# Reading a strand-and-helix minibinder against a Zn-ribbon/OB-fold protein, edit by edit

The target is a Zn-ribbon domain-containing OB-fold protein from Phyllobacteriaceae; the sequence shown may be one domain of it.

Target: MKVGRRHSSFVETFQTFQGKRELHLARCRDCHEILPYTQRLCQRHPASALEWIEASGRARLHTFTEYRISYSPAHPAPYVVAMVELEEGPRLVSTVLQEAGCELRTELVLQANFDDDGRLVFIPSS

The site is mostly strand: His62 to Ile69, Val81 to Met83, Val93 and Glu107, plus loop residues Ser70, Tyr71 and Leu104 to Thr106. It offers an exposed strand edge, aromatic and aliphatic side chains, and some charge.

The binder is a 70-residue minibinder. Its strand 3 pairs with the target's 64 to 70 stretch through backbone hydrogen bonds, and its helix 2 lies over the hydrophobic patch.

Starting binder: REEIKELVDQEFPNAQEVVLYRNADGDLILEFEFRDKNGNLVVGYTEAKSLDDLREILRIFDYFFRRYLQ

A model of the two together, with the target as the first chain:
Amino acid sequence: MKVGRRHSSFVETFQTFQGKRELHLARCRDCHEILPYTQRLCQRHPASALEWIEASGRARLHTFTEYRISYSPAHPAPYVVAMVELEEGPRLVSTVLQEAGCELRTELVLQANFDDDGRLVFIPSS
Amino acid sequence: REEIKELVDQEFPNAQEVVLYRNADGDLILEFEFRDKNGNLVVGYTEAKSLDDLREILRIFDYFFRRYLQ
Repeated sequence: MKVGRRHSSFVETFQTFQGKRELHLARCRDCHEILPYTQRLCQRHPASALEWIEASGRARLHTFTEYRISYSPAHPAPYVVAMVELEEGPRLVSTVLQEAGCELRTELVLQANFDDDGRLVFIPSS
Repeated sequence: REEIKELVDQEFPNAQEVVLYRNADGDLILEFEFRDKNGNLVVGYTEAKSLDDLREILRIFDYFFRRYLQ
């Protein structure tokens, strides 16, 4: 686990990791709990400093909704809104990219990745 | 069932063909359809472990639908 210790603001640090296409989680320095994704404060220790840890990117599909606009030949793949649970504990909202023939189900094993625009996505893993 | 219908009506007031059941693994499956503002038929399929999870993901979906698909 890699811990980033920086003097930059939370936003600047978060944007730095996004630019590197790295997934990092904030951890309370006082209680060592990993915070919900993008949360800036530990609820138990709101004055505590945070530290950054690099996440493995392994996750499980907790809950999801697929939808498709019917009769849209230009966009045949379903759109997915997913709640994923990282192996480190936090849940976050993202999407799952599917290959043809891949069926989504709860508990599907996922790996974090980044799309062409640098946005966090999840891909089914074997 | 009637509580799920009310939830769907709150988040998607024009939803139709609402079907709720459990699959072989015991997960809740919600299927529904609605029309967006352009008249496109949107077909939704949701899989959740509990009613609370179902409610949460539908609210998140509605948020994205209002901002992204309309």

Structures and outcomes here are all computed, judged from modelled interfaces; nothing has been measured. Each design edits the parent, meaning the best design so far.

## Thr46His/Leu69Met

With Thr46His and Leu69Met, the predicted association with the target seems to deteriorate badly, so the parent stays. In the parent, Thr46 on strand 3 hydrogen-bonds to target Thr65, and Leu69 near the end of helix 2 packs against target Tyr67. The model can't place this design reliably, so there are no new contacts to read. Histidine is much bulkier than threonine and may not fit beside Thr65, but the two edits aren't separated.

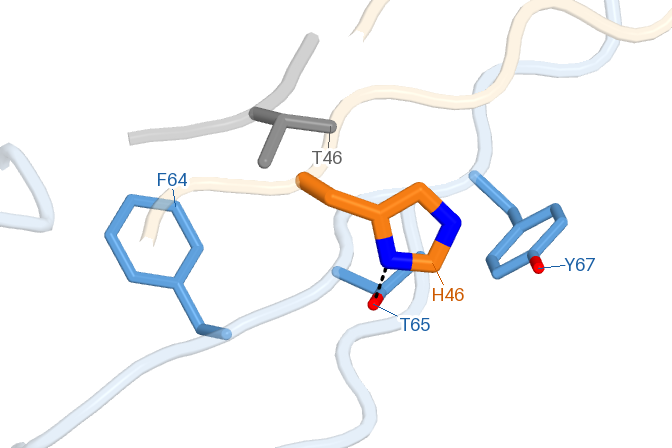
Close-up of Thr46His, with the old side chain gray, the new one orange and the target's Phe64, Thr65 and Tyr67 blue. These views use one predicted model apiece and draw its polar contacts as dashes; the discussion ignores those that don't recur across predictions.

## Gly44Ala/Thr46Ser

Predicted binding affinity following Gly44Ala and Thr46Ser turns out higher, and this design becomes the parent. Both residues are on strand 3. Gly44 only grazes target Glu66 and Tyr67, while Ala44 packs on Tyr67. Ser46 keeps the hydrogen bond to target Thr65 and adds packing on it. A likely reason is that both new side chains are small enough to sit snugly against the target strand. The edits came together, so the credit is shared.

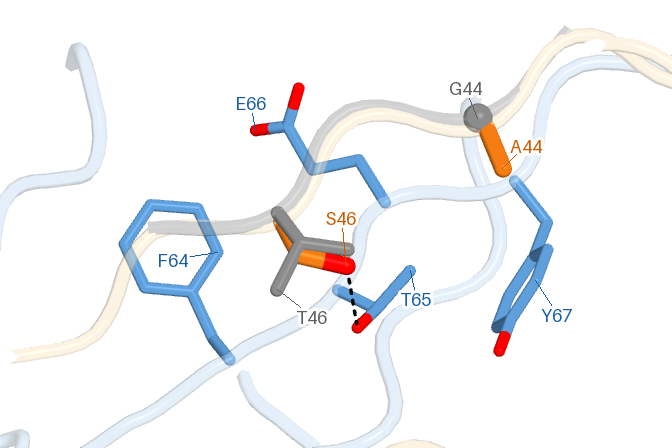
Close-up of Thr46Ser and Gly44Ala, with the target's Phe64, Thr65, Glu66 and Tyr67.

## Glu47Met/Ile57Asn

The predicted outcome for Glu47Met and Ile57Asn, with the parent as the comparison, is a wash; the parent stays. On strand 3, Met47 keeps the backbone pairing with target Phe64, gains a backbone hydrogen bond to Thr63, and adds Arg105 to its packing on Phe64 and Thr106. On helix 2, Ile57 packs on Thr63, Phe64, Val81 and Ala82. Asn57 drops the last two but hydrogen-bonds to Thr63, Thr65 and the backbone of Phe64. Polar contacts may be making up for lost greasy ones.

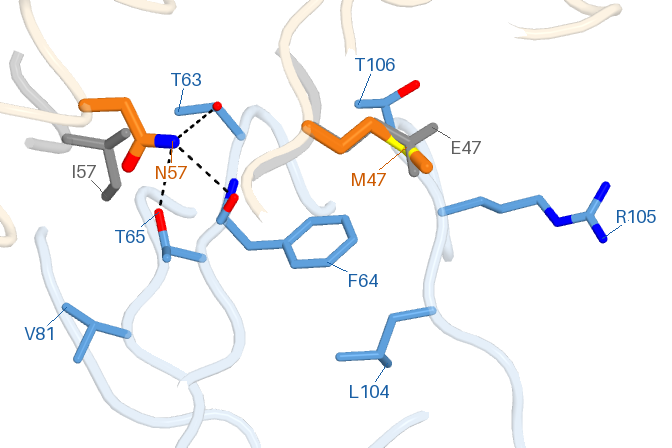
Close-up of Glu47Met and Ile57Asn, with the target's Thr63, Phe64, Thr65, Val81, Leu104, Arg105 and Thr106.

## Leu41Ile/Val43Phe

Annotation for Leu41Ile and Val43Phe: predicted affinity-neutral, not carried forward. Both positions are on strand 3 and work mainly through their backbones, Leu41 with target Ser70 and Val43 with target Arg68. Those hydrogen bonds survive. Ile41 gains a second backbone bond to Ser70, and Phe43 now packs on Ser70. Since the backbone does the main job here, the side chain probably has some freedom.

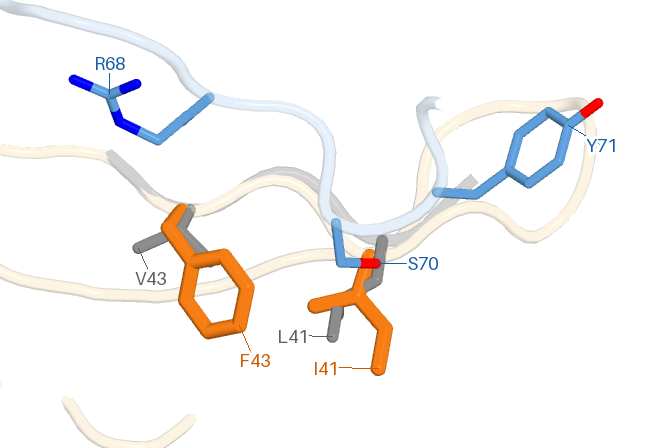
Close-up of Leu41Ile and Val43Phe, with the target's Arg68, Ser70 and Tyr71.

## Glu47Leu/Tyr68Leu

By prediction, the Glu47Leu and Tyr68Leu variant associates as readily as the parent, which stays in place. Leu47 behaves much like Met47 did: it keeps the strand pairing with target Phe64, packs on Phe64 and Thr106, and gains a backbone hydrogen bond to Thr63. Position 68, on helix 2, has no steady target contact before or after. An uncharged, greasy side chain at 47 seems tolerable, perhaps because the backbone pairing remains.

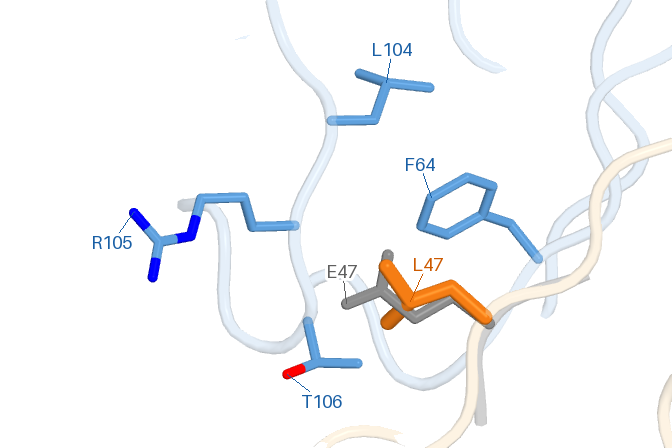
Close-up of Glu47Leu, with the target's Phe64, Leu104, Arg105 and Thr106.

## Ala44Tyr/Ile57Met

With Ala44Tyr and Ile57Met, the predicted association with the target seems to hold, and the parent is kept. Ala44 packs on target Tyr67; Tyr44 instead packs on and hydrogen-bonds to Thr65. On helix 2, Met57 still covers Thr63, Phe64 and Val81 but lets go of Ala82. One set of contacts replaces another, which fits the flat result.

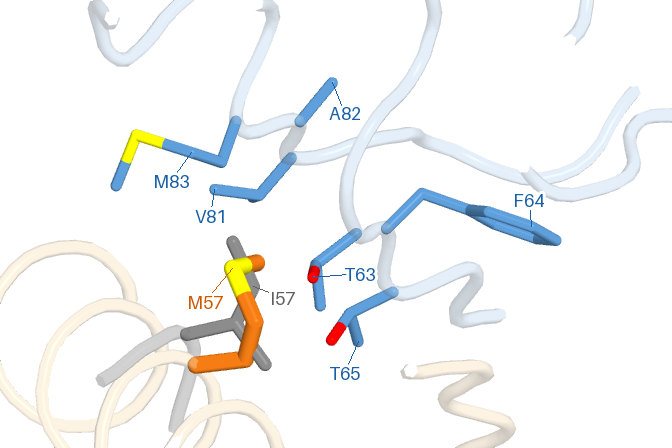
Close-up of Ile57Met, with the target's Thr63, Phe64, Thr65, Val81, Ala82 and Met83.

## Asp53Gln/Tyr68Leu

Predicted binding affinity following Asp53Gln and Tyr68Leu turns out lower, so the parent is unchanged. Asp53, on helix 2, hydrogen-bonds to target His62 and packs on His62 and Thr63. Gln53 keeps both His62 contacts but loses Thr63, and Leu68 gains packing on target Tyr79. Tyr68Leu was also present in the neutral Glu47Leu design, so suspicion falls on position 53, though that isn't proof. Losing the negative charge beside His62 may matter.

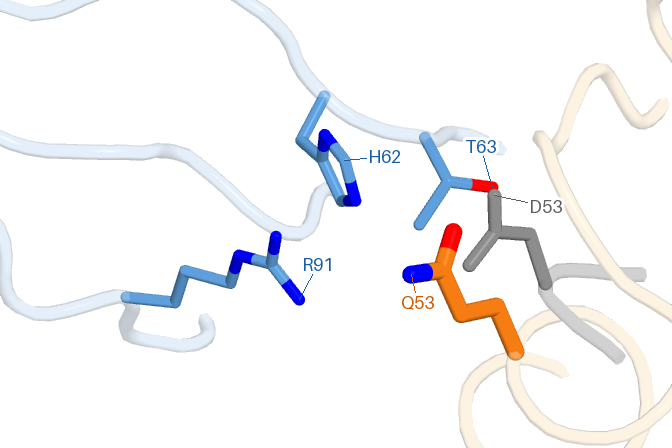
Close-up of Asp53Gln, with the target's His62, Thr63 and Arg91.

## Phe12Tyr/Tyr68Met

The predicted outcome for Phe12Tyr and Tyr68Met, with the parent as the comparison, is a wash, and neither edit is kept. Phe12, in a loop, barely reaches target Tyr67; Tyr12 brings a hydroxyl and hydrogen-bonds to it. Met68 on helix 2 picks up packing on target Tyr79. Both changes look helpful on paper, and the contacts don't explain why they add nothing.

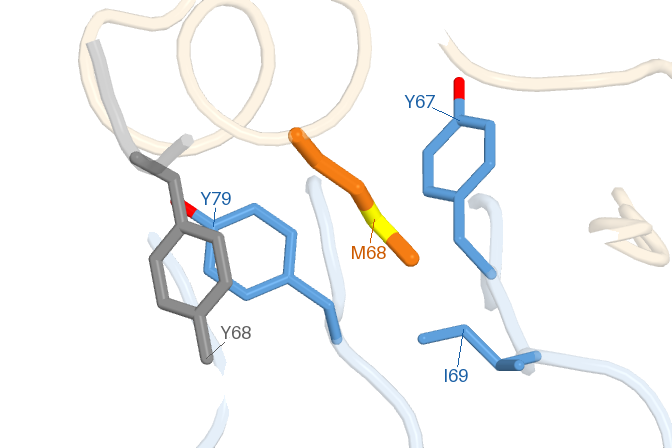
Close-up of Tyr68Met, the old binder laid onto the new pose, with the target's Tyr67, Ile69 and Tyr79.

## Asp27Glu/Ser46Asn

Annotation for Asp27Glu and Ser46Asn: strongly affinity-reducing, by prediction, and the parent stands. Asp27, on strand 2, hydrogen-bonds to target Thr106; Glu27 has the same charge but is longer, and makes no steady contact. On strand 3, Ser46 gives up its hydrogen bond and packing on Thr65, and Asn46 merely brushes Thr63. Two polar anchors vanish together, which plausibly explains the size of the drop but not how it divides.

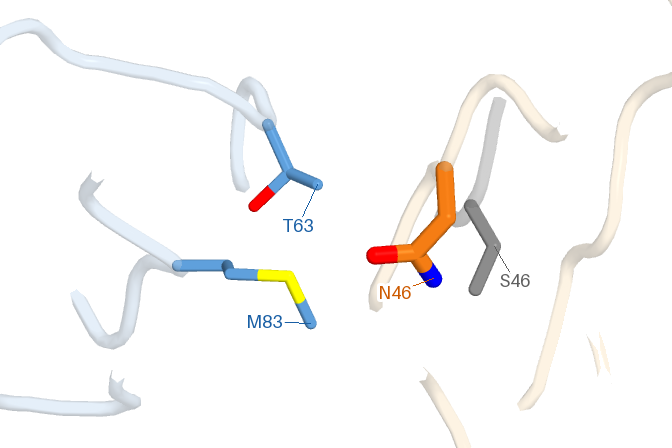
Close-up of Ser46Asn, the old binder laid onto the new pose, with the target's Thr63 and Met83.

## Ala48Ser/Phe61Gln

By prediction, the Ala48Ser and Phe61Gln variant associates as readily as the parent, which carries on. Ser48, on strand 3, packs on target Thr63 just as Ala48 does, a small-for-small swap. On helix 2, Phe61 packs on target Tyr67, whereas Gln61 touches nothing steadily. Ser46 gains a hydrogen bond to the backbone of Phe64, which may offset some of that loss.

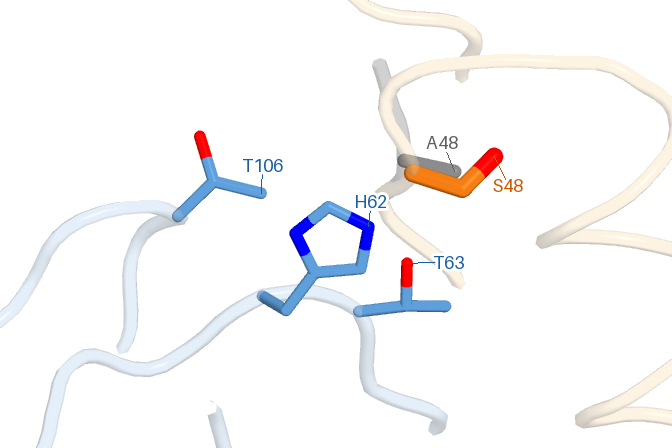
Close-up of Ala48Ser, with the target's His62, Thr63 and Thr106.

## Glu47His/Phe64Val

With Glu47His and Phe64Val, the predicted association with the target seems to hold; the parent remains. His47 keeps the backbone pairing with target Phe64 and the packing on it, loses Thr106, and hydrogen-bonds to Glu66. The binder's own Phe64, on helix 2, packs on target Val81 and Val93; the smaller Val64 keeps only Val81. The new polar contact may balance the lost packing.

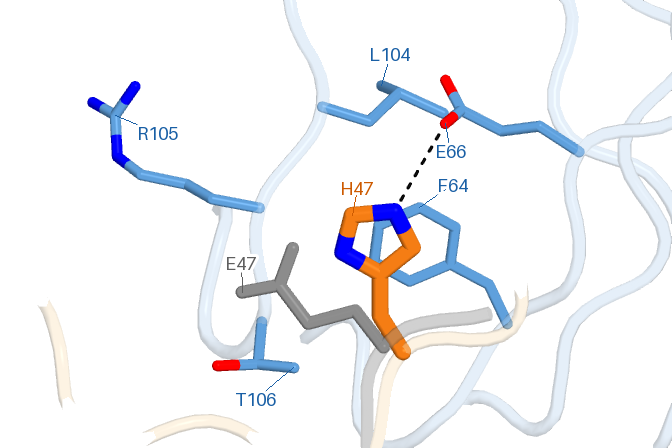
Close-up of Glu47His, with the target's Phe64, Glu66, Leu104, Arg105 and Thr106.

## Glu47Asn/Lys49Tyr

Predicted binding affinity following Glu47Asn and Lys49Tyr turns out much lower, and the parent stays. Asn47 retains the strand pairing but loses packing on target Thr106. In the loop after strand 3, Lys49 forms a salt bridge with target Glu107, despite sitting near the like-charged Arg60. Tyr49 has only a hydrogen bond to Glu107, plus packing on His62 and Thr106. Asp27 also loses its hydrogen bond to Thr106. Giving up the positive charge facing Glu107 is a plausible cause, but Asn47 came along with it.

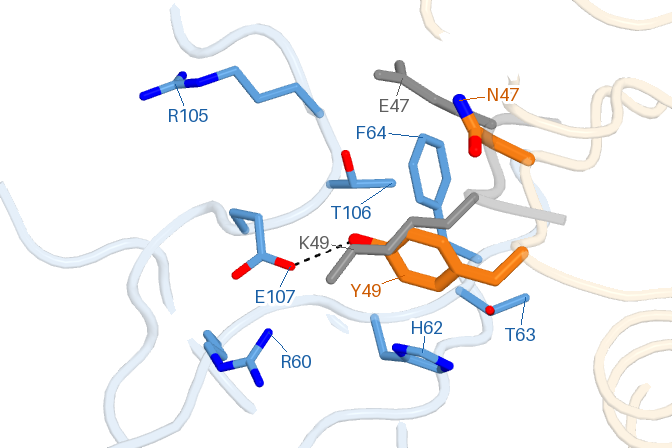
Close-up of Lys49Tyr and Glu47Asn, with the target's Arg60, His62, Thr63, Phe64, Arg105, Thr106 and Glu107.

## Ile60Glu/Phe64Tyr

The predicted outcome for Ile60Glu and Phe64Tyr, with the parent as the comparison, is a wash, so nothing is carried forward. Both sit on helix 2. Glu60 still packs on target Val93, as Ile60 does. Tyr64 keeps Val81 and Val93, adds Ser94 and Thr95, and hydrogen-bonds to the backbone of Val93. The larger, more polar aromatic may compensate for placing a charge at 60.

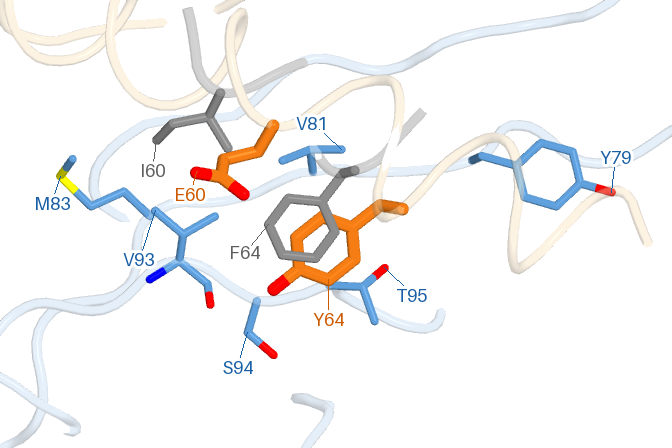
Close-up of Phe64Tyr and Ile60Glu, with the target's Tyr79, Val81, Met83, Val93, Ser94 and Thr95.

## Tyr45Arg/Phe65Trp

Annotation for Tyr45Arg and Phe65Trp: affinity-enhancing, by prediction, and this design becomes the new parent. Tyr45, on strand 3, packs on target Phe64 and pairs with Glu66 through its backbone. Arg45 keeps the pairing, drops Phe64 and forms a salt bridge with Glu66. On helix 2, Phe65 has no steady contact, while the larger Trp65 packs on target Tyr67. Opposite charges and a bigger aromatic surface both suit their new neighbors, but the gain can't be split between them.

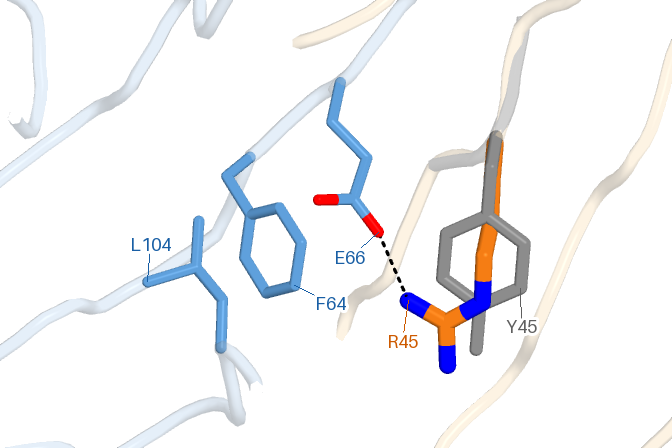
Close-up of Tyr45Arg, with the target's Phe64, Glu66 and Leu104.

## Leu41Thr/Phe64Val

By prediction, the Leu41Thr and Phe64Val variant associates as readily as the parent, which is retained. Thr41 makes the same two backbone hydrogen bonds to target Ser70 as Leu41. On helix 2, the binder's Phe64 hardly meets target Val81 in this parent, and Val64 packs on it. Position 41 again seems to matter mostly for its backbone.

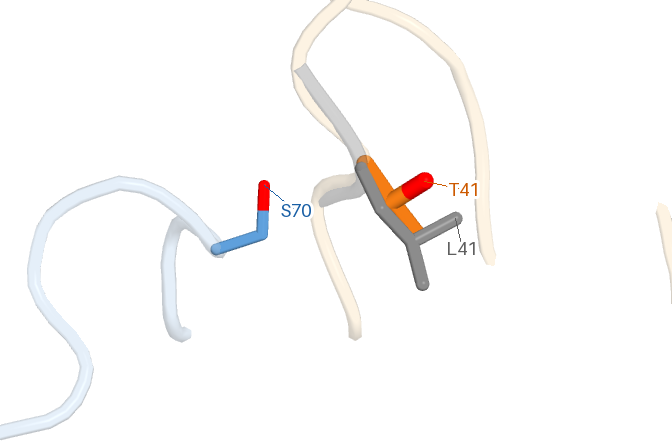
Close-up of Leu41Thr, with the target's Ser70.

## Lys49Arg/Ile60Val

With Lys49Arg and Ile60Val, the predicted association with the target seems to hold, and the parent stays. Arg49 packs on target Thr106 and Glu107 as Lys49 does, and Val60 still packs on Val93. Each swap preserves the character of the side chain, positive at 49 and aliphatic at 60, which probably explains the flat result.

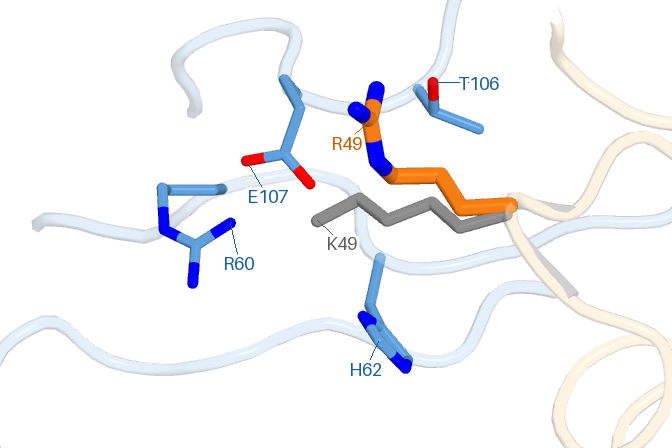
Close-up of Lys49Arg, with the target's Arg60, His62, Thr106 and Glu107.

## The best design

The overall best is the Tyr45Arg/Phe65Trp design, which also carries Gly44Ala and Thr46Ser. It is predicted to bind far better than the starting binder.

Final binder: REEIKELVDQEFPNAQEVVLYRNADGDLILEFEFRDKNGNLVVARSEAKSLDDLREILRIFDYFWRRYLQ

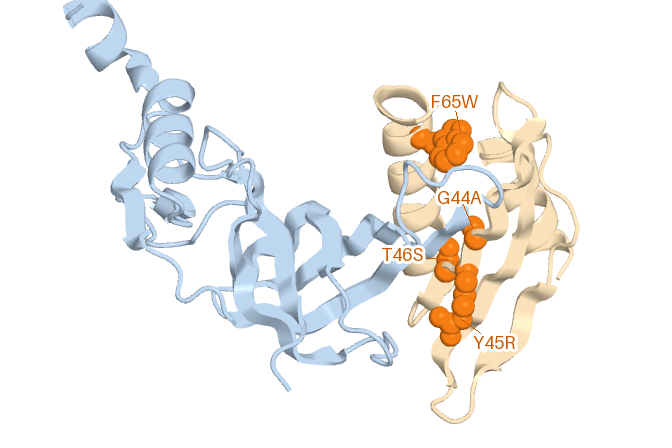
The whole final complex, target pale blue and binder pale orange, with the side chains that differ from the start as orange spheres.

## What this target wants from a binder

The predictions favor a binder strand that pairs with the target's 64 to 70 edge. Positions 41, 43, 45 and 47 carry that pairing through their backbones. At 41, leucine, isoleucine and threonine all serve, and 43 accepts valine or phenylalanine. At 47, methionine, leucine and histidine hold level with glutamate; asparagine appears only in a much weaker design, alongside Lys49Tyr.

Side chains matter more between and around those pairings. Position 46 favors a small hydroxyl residue beside target Thr65: serine is in the better design, and histidine and asparagine are in two much weaker ones, though always with a second edit. Arginine at 45 suits target Glu66, and alanine at 44 suits Tyr67, again with shared credit. Position 49 looks best kept positive near Glu107, and aspartate looks like the safer choice at 27, near Thr106, and at 53, near His62.

On the helix, a large aromatic at 65 can cover Tyr67. Positions 57, 60, 61 and 64 tolerate surprising changes, including polar ones, so packing there seems adjustable. What to avoid, tentatively, is bulk or a lost hydrogen bond at 46, and trading away the charges at 49 and 53. A new contact alone is no guarantee: Phe12Tyr gains a hydrogen bond in a design that is predicted to be no better.